Student: Which surface of the target does the binder cover?

Tutor: The target is a BFN domain-containing protein from a Candidatus Rokubacteria bacterium. The binder, a nanobody, lies across several strands and a loop, where hydrophobic side chains sit beside charged ones. All structures and effects here are computed predictions, with nothing measured in a lab.

Student: Here are the sequences, numbered straight along each chain without an antibody scheme.

Target: MDAPVSSKAAPAKMVHFLADLLTELRVPGTLVAVEVEDASYRVTLALAERGLAVYPLSAWDVSRSLRGDPAAREALGRTLARLVAGTAG

Starting binder: QVQLVESGGGLVQPGGSLRLSCVASGFTDDNYVDNWFRQAPGKEREFVAGVSSGGDGIYYADSVKGRFTVSRDDAKNTVYLQMNSLKPEDTGVYYCKRDWVVRIDHLWGQGTQVTVSS

Predicted structure:
């Protein structure tokens, strides 16, 4: 019997994929953690003097992007760009 | 409503230790980070350490790495900052700040004074 839903660290392959994607999109900050909960990933970035910030990403889009779906990859990139720009604000 | 209260500050000798607490109360999202910042007189506020709500996202400023440890106790809705090997440079008001994504919002505590002096 599993405990109630809680977040957990994402698989290393997923972490590496997201780190590469963030670099490709020139998203500022350092990837600190990727956590999974239900249908989403929580991507935590260190934004220098701004500290840590957390961004939710759809697990569906992340999984499809990892498998090479261009529409999912584009959607994920646009989401990240908007979220980070809002945080930098 | 949502509130953050820091405690545990005080006067300590160089090389000493302090443990700061930040107690959160009120309603909150499952997706947030808690950051510790500090501000010395006449200086800008600087990041010290942070932890994500899931606990796996932990990051330290270079100036405190190896000396400070951030942690959380979810049962008590509390974030801790264990400060060891304290130096006079660590003197300042320490603030906790919670950022959450649902509202793209944040909350600051009122701060707790830490003074490291002989």
């Amino acid at each position: 019997m599993d405990a109630p839903v809680s977040s957990k660290a994402a698989p290393a392959k997923m972490v590496h994929f997201l780190a590469d994607l963030l670099t490709e999109l020139r998203v500022p900050g350092t990837l600190v953690a990727v956590e999974v909960e239900d249908a989403s990933y929580r991507v935590t970035l260190a934004l220098a003097e701004r500290g840590l910030a957390v961004y939710p990403l759809s697990a569906w889009d992340v999984s499809r992007s990892l498998r090479g779906d261009p529409a999912a990859r584009e959607a994920l990139g646009r989401t990240l760009a908007r979220l980070v720009a809002g945080t930098a604000g | 409503q949502v509130q953050l209260v820091e405690s545990g500050g005080g006067l300590v000798q160089p090389g000493g230790s302090l443990r700061l607490s930040c107690v959160a109360s009120g309603f909150t999202d499952d997706n947030y980070v808690d950051n510790w910042f500090r501000q010395a007189p006449g200086k800008e506020r600087e990041f010290v350490a942070g932890v994500s709500s899931g606990g796996d996202g932990i990051y330290y400023a270079d100036s405190v790495k190896g000396r400070f440890t951030v942690s959380r106790d979810d049962a008590k809705n509390t974030v801790y900052l264990q400060m060891n090997s304290l130096k006079p440079e660590d003197t300042g008001v320490y603030y906790c700040k919670r950022d959450w994504v649902v509202r793209i919002d944040h909350l600051w505590g009122q701060g707790t004074q830490v003074t490291v002096s002989s």

Each variant is made from the running best and compared with it. What about G50V with G55H in CDR2?

Tutor: Binder Gly50 grazes target Leu52, and Gly55 grazes target Glu35. The pair is predicted to be harmful. No reliable binding pose emerges, perhaps because one of these sites lacks room for a side chain.

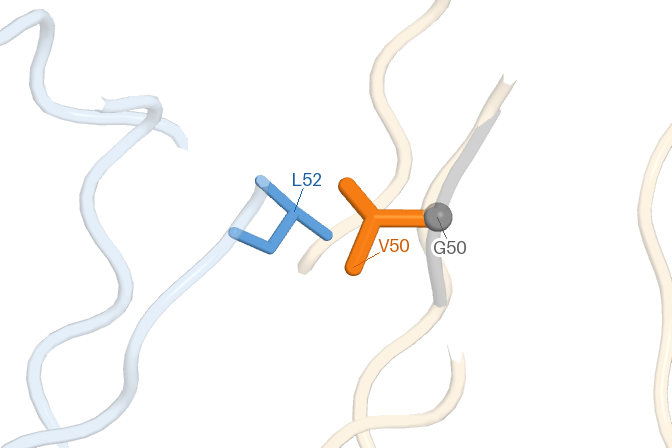
G50V beside target Leu52, with the old residue gray, the new one orange and the target blue. Each close-up shows one of several predicted models, with close polar atoms joined by dashes; a bond that most other predictions lack is treated as absent in the text.

Student: And N31D, S52T and Y59E?

Tutor: In CDR1, Asn31 hydrogen-bonds to target Arg42. In CDR2, Ser52 bonds to target Glu35, while Tyr59 rests on target Ala46 and Leu52. This variant is predicted to be harmful, and its placement is uncertain. Swapping an aromatic ring for a charge on a hydrophobic patch is one plausible cause.

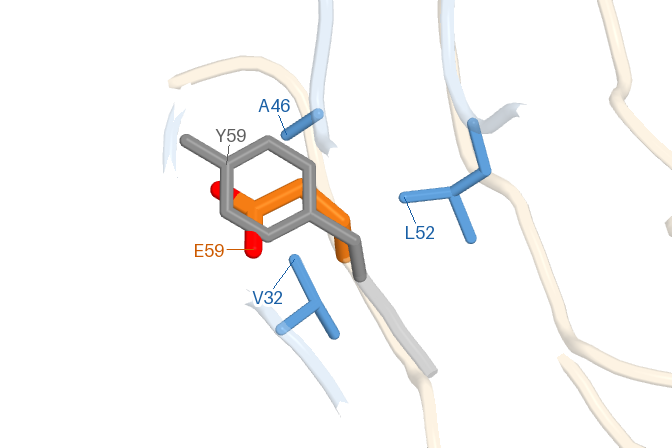
Y59E with target Val32, Ala46 and Leu52.

Student: What of Y32F, G54S and D99Y, one in each CDR?

Tutor: Tyr32 brushes target Val54, Gly54 brushes target Ser7, Glu35 and Arg42, and Asp99 brushes target Leu52. The set is predicted to be harmless, with no gain, so it is dropped. Ser54 bonds to target Glu35 and Tyr99 meets target Val54 and Thr87, but binder Val33 leaves target Ala53, possibly offsetting them.

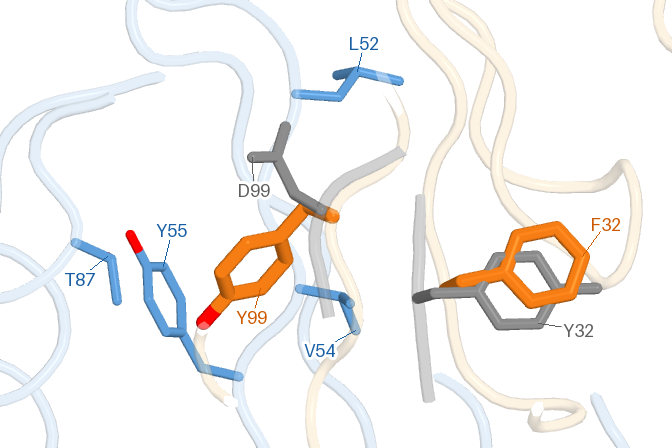
D99Y and Y32F with target Leu52, Val54, Tyr55 and Thr87.

Student: How about D30P in CDR1 with I104Q in CDR3?

Tutor: Asp30 bonds to target Arg42 through its backbone but sits near the like-charged target Glu37. Ile104 has no consistent contact. Together the mutations are predicted to be very helpful, giving a new running best. Pro30 only skims target Arg42, Gln104 meets target Gly86, and binder Asn31 and Val101 reach target Pro56 and Leu83, respectively. Less repulsion and a stiffer loop may contribute, though neither mutation is tested alone.

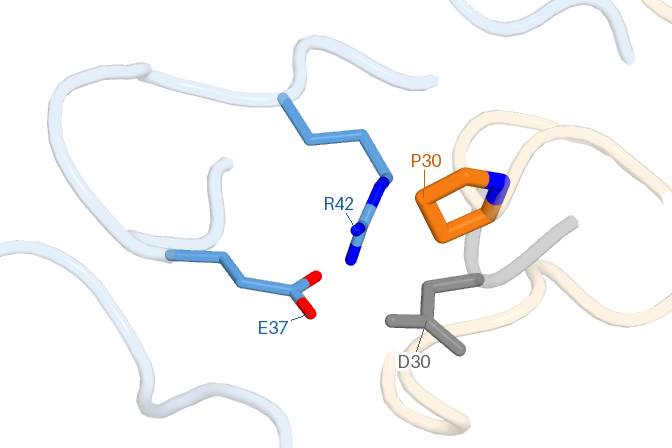
D30P near target Glu37 and Arg42.

Student: Then G54R, with V101I and V102F in CDR3?

Tutor: Gly54 makes only glancing contacts. Val101 lies against target Tyr55, Leu83 and Thr87, and Val102 against target Pro56. The prediction is that these are very harmful. Arg54 forms a salt bridge with target Glu37, albeit near the positive Arg42, but the binder shifts and Ile101 trades its partners for target Val54. Extra bulk in CDR3 may be responsible.

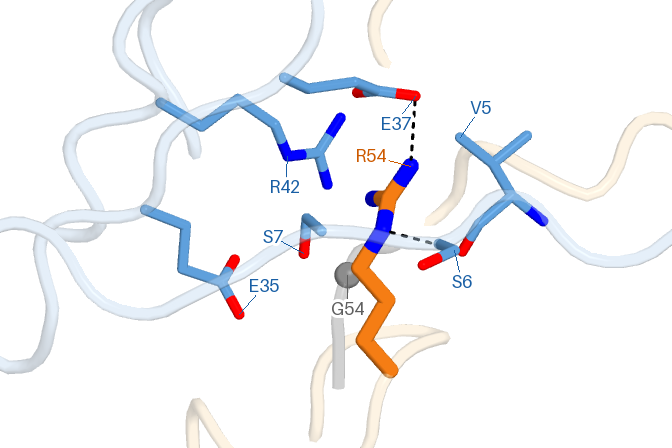
G54R among target Ser7, Glu35, Glu37 and Arg42.

Student: What do V51A, D56Q and I58S do in CDR2?

Tutor: Val51 and Ile58 lightly touch target Leu52. Asp56 lies against target Glu35, making a backbone hydrogen bond despite their matching charges. The trio is predicted to be harmful. Gln56 still touches Glu35, but both its backbone bond and the bond from binder Ser52 disappear. The smaller residues may support the loop less well.

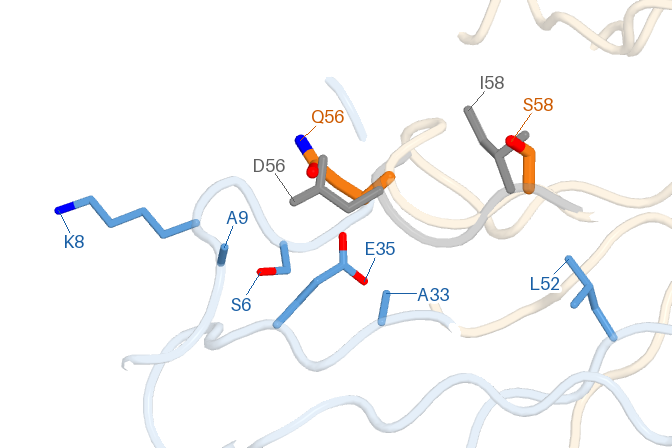
D56Q and I58S with target Ala33, Glu35 and Leu52.

Student: And G50A, S52R and D56Y?

Tutor: Gly50 is near target Leu52, Ser52 touches target Thr44, and Ser52 and Asp56 both bond to target Glu35. This combination is predicted to be very harmful. No dependable pose forms, so crowding by the larger side chains is only a guess.

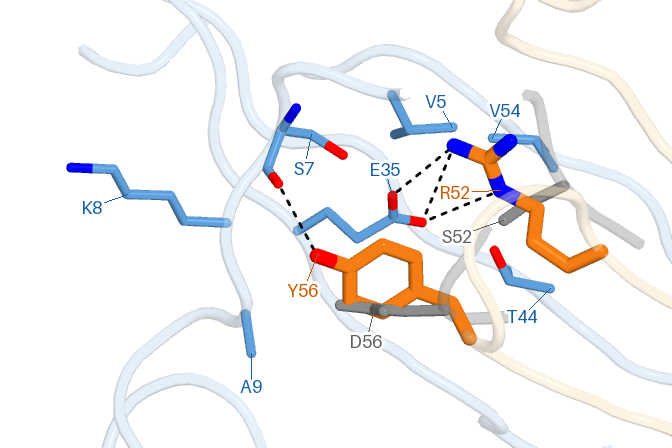
D56Y and S52R with target Ser7, Glu35 and Thr44.

Student: Suppose G54R and V102F come without V101I?

Tutor: Again Gly54 skims the surface and Val102 rests on target Pro56. The pair is predicted to be very harmful too. Arg54 pairs with target Glu37 and Phe102 stays on Pro56, but binder Ser52 and Asp56 lose their bonds to target Glu35. So the harm doesn't require V101I, and either remaining mutation could cause it.

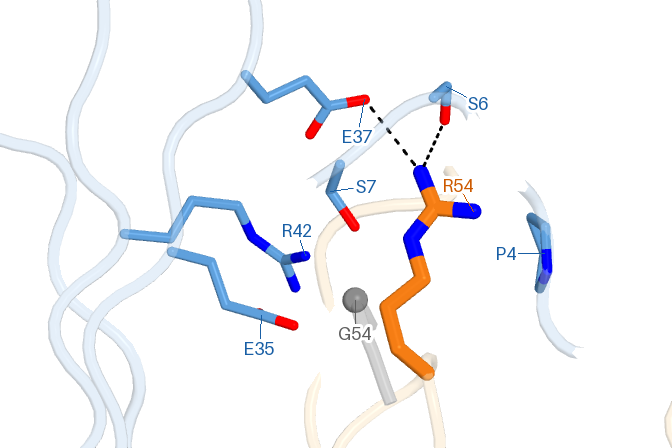
G54R with target Glu35, Glu37 and Arg42.

Student: What about N31Y with V101L?

Tutor: Asn31 bonds to target Arg42 and touches Pro56, while Val101 sits against target Tyr55, Leu83 and Thr87. These are predicted to be harmful. Tyr31 bonds to target Glu37, and Leu101 meets target Arg42, Val54, Tyr55 and Pro56. However, the binder moves and CDR2 loses its bonds to target Glu35, suggesting that the larger residues fit at another loop's expense.

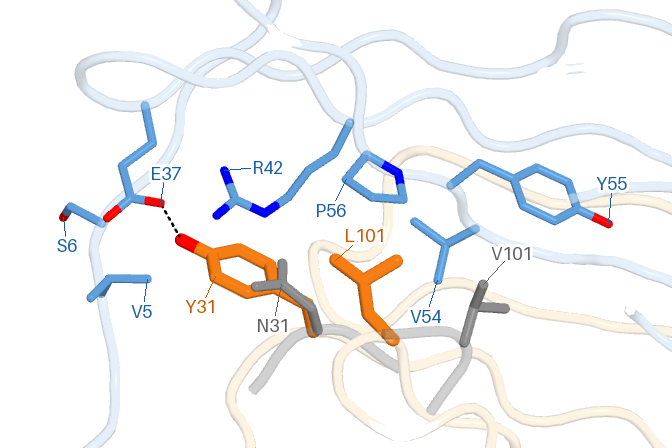
V101L and N31Y with target Glu37, Arg42, Val54, Tyr55 and Pro56.

Student: How do S52T, G54R and G57I fare?

Tutor: Ser52 contacts target Glu35 and Thr44, Gly54 has its glancing contacts, and Gly57 hovers over target Val32, Ala33, Glu35, Thr44 and Leu52. The variant is predicted to be helpful and becomes the running best. In a shifted pose, Ile57 covers target Ala33, Glu35 and Thr44, Arg54 pairs with target Glu37 and bonds to Ser7, and Thr52 brushes target Leu52 and Val54. Isoleucine may fill space that glycine left empty. Arg54 appears acceptable in this company, though the credit can't be divided.

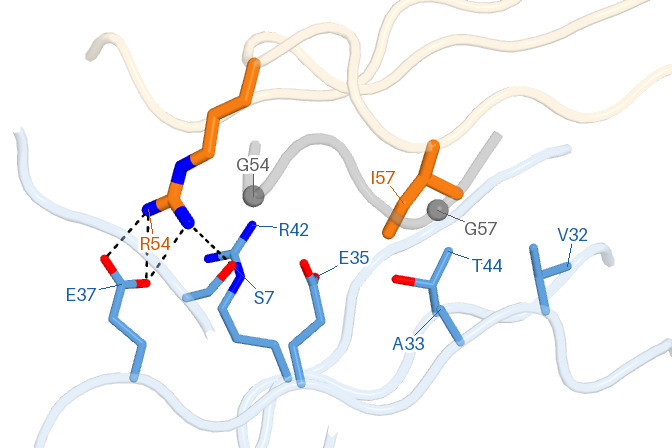
G57I and G54R with target Ser7, Ala33, Glu35, Glu37 and Thr44.

Student: And G50S with Q104M?

Tutor: Gly50 still grazes target Leu52, and Gln104 now touches target Thr87. The two are predicted to be very harmful. Met104 meets target Gly86 and the pose shifts. Ser50 bonds to the backbone of target Leu52, while binder Asn35 loses that same bond. Serine may be displacing a better partner.

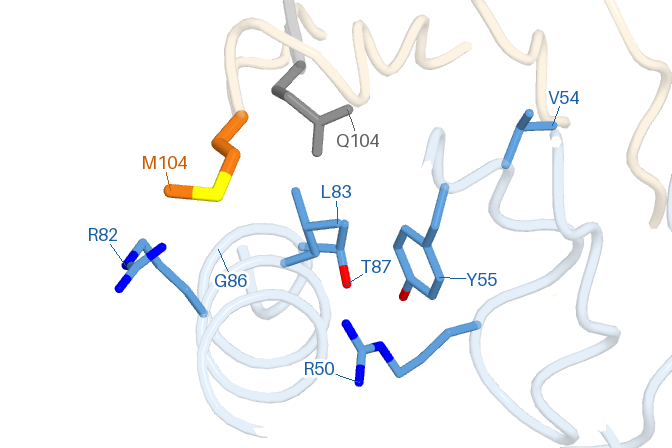
Q104M with target Leu83, Gly86 and Thr87.

Student: What does D56G do alone?

Tutor: Asp56 now lacks its backbone bond but remains close to the negative target Glu35. Replacing it is predicted to be helpful, so this is the new running best. Gly56 makes no lasting contact, and binder Tyr59 settles onto target Leu52. Relief of repulsion is a likely reason. The earlier glutamine and tyrosine also removed the charge, but came with other mutations while the backbone bond still existed.

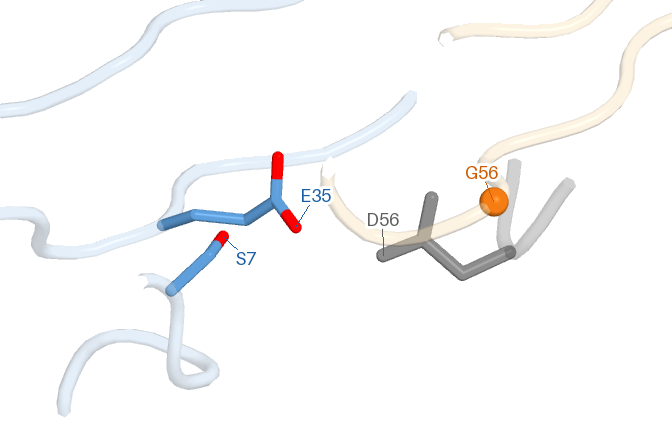
D56G near target Ser7 and Glu35.

Student: And I57W alone?

Tutor: Ile57 lies on target Ala33 and Glu35. Tryptophan here is predicted to be harmful. It adds contact with target Val32 and a hydrogen bond to Glu35, but binder Tyr59 comes off target Leu52. The large ring probably crowds its neighbor.

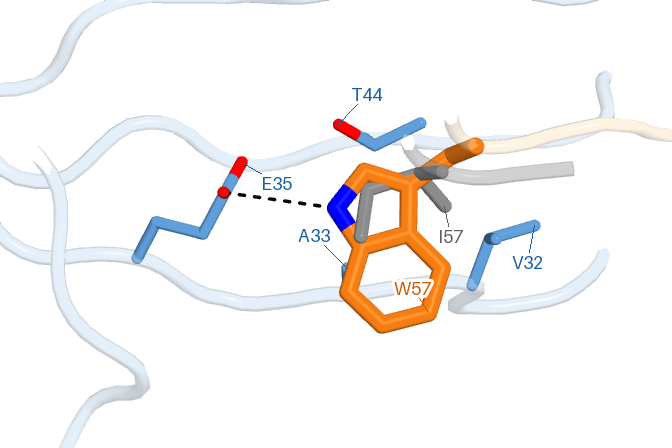
I57W with target Val32, Ala33, Glu35 and Thr44.

Student: What about R54G with D99Y?

Tutor: Arg54 pairs with target Glu37 and leans on Arg42, while Asp99 just reaches target Arg50. This variant is predicted to be harmful. Gly54 loses touch with the target, although Tyr99 meets target Ala53 and Val54 and bonds to the latter's backbone. Since D99Y appeared in a harmless variant, the lost salt bridge is the likelier cause.

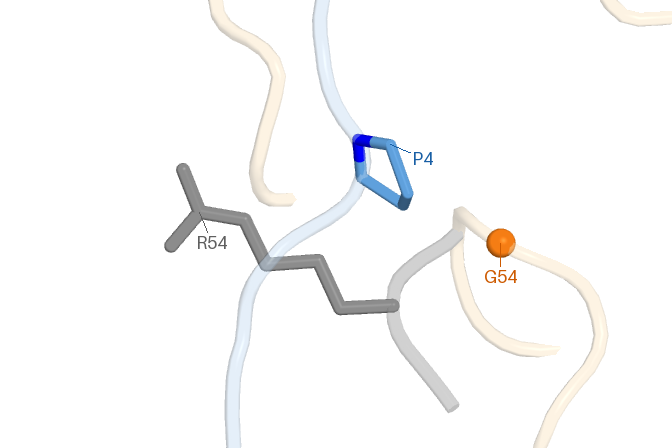
R54G with target Pro4.

Student: How about N35Y, G55A and K97N?

Tutor: Asn35 in CDR1 sits against target Gly51 and bonds to the backbone of target Leu52. Gly55 skims target Ser7 and Glu35, and Lys97 in CDR3 has no regular partner. The set is predicted to be very harmful, leaving no trustworthy pose. Tyrosine may be too large to reproduce the close fit of Asn35, but the other mutations could matter too.

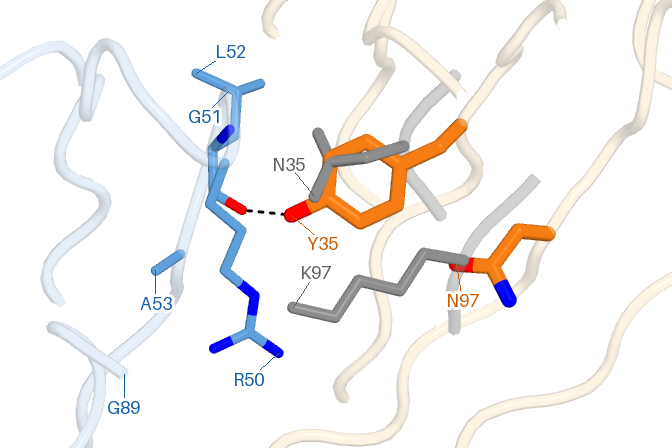
N35Y and K97N with target Arg50, Gly51, Leu52 and Ala53.

Student: And V33I, V51T and Y59S?

Tutor: Val33 in CDR1 rests on target Leu52 and Val54, Val51 brushes that leucine, and Tyr59 spans target Val32, Ala46 and Leu52. These are predicted to be very harmful. Ile33 and Thr51 keep similar contacts, but Ser59 retains only Leu52, and binder Ile57 leaves target Glu35. Losing the ring's hydrophobic coverage seems the best explanation.

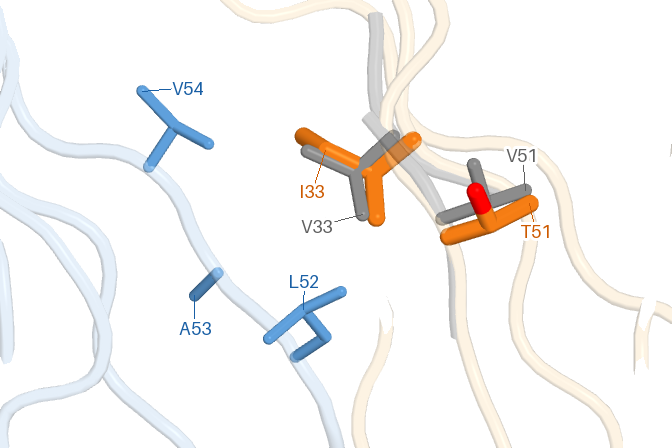
V33I and V51T with target Leu52, Ala53 and Val54.

Student: Which design is best overall?

Tutor: The one carrying D30P, S52T, G54R, D56G, G57I and I104Q. It is predicted to be far better than the start, with a confidently modelled interface.

Final binder: QVQLVESGGGLVQPGGSLRLSCVASGFTDPNYVDNWFRQAPGKEREFVAGVTSRGGIIYYADSVKGRFTVSRDDAKNTVYLQMNSLKPEDTGVYYCKRDWVVRQDHLWGQGTQVTVSS

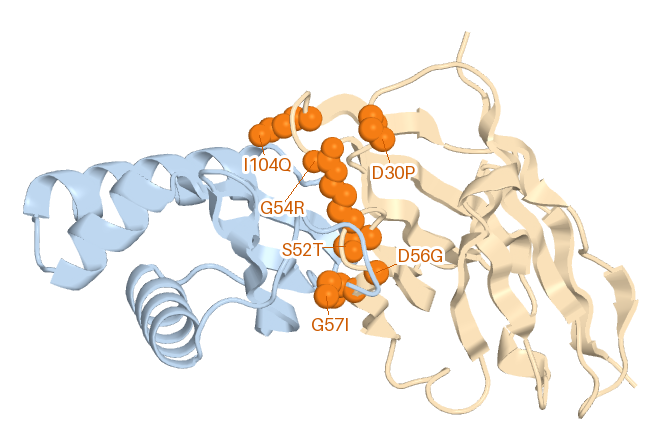
The final complex, with the target pale blue, the binder pale orange and the changed side chains as orange spheres.

Student: So what does this target want from a binder?

Tutor: The predictions favor hydrophobic cover around target Leu52 and Val54, from binder Val33, Thr52, aromatic Tyr59 and compact Val101, with a medium-sized Ile57 over target Ala33. They favor small polar partners in binder Asn35, for the backbone of target Leu52, and Asn31, for target Arg42. Binder framework residues Phe37 and Phe47 cover target Arg50 and Gly51. Near target Glu35 and Glu37, the predictions favor shedding the binder's acidic residues and placing Arg54 there, provided it comes with the other CDR2 changes.

They disfavor tryptophan at binder position 57. More tentatively, since those mutations came in groups, they disfavor replacing binder Gly50, Gly55 or Tyr59, or enlarging Val101 or Val102. Added contacts tend not to help when they displace existing ones.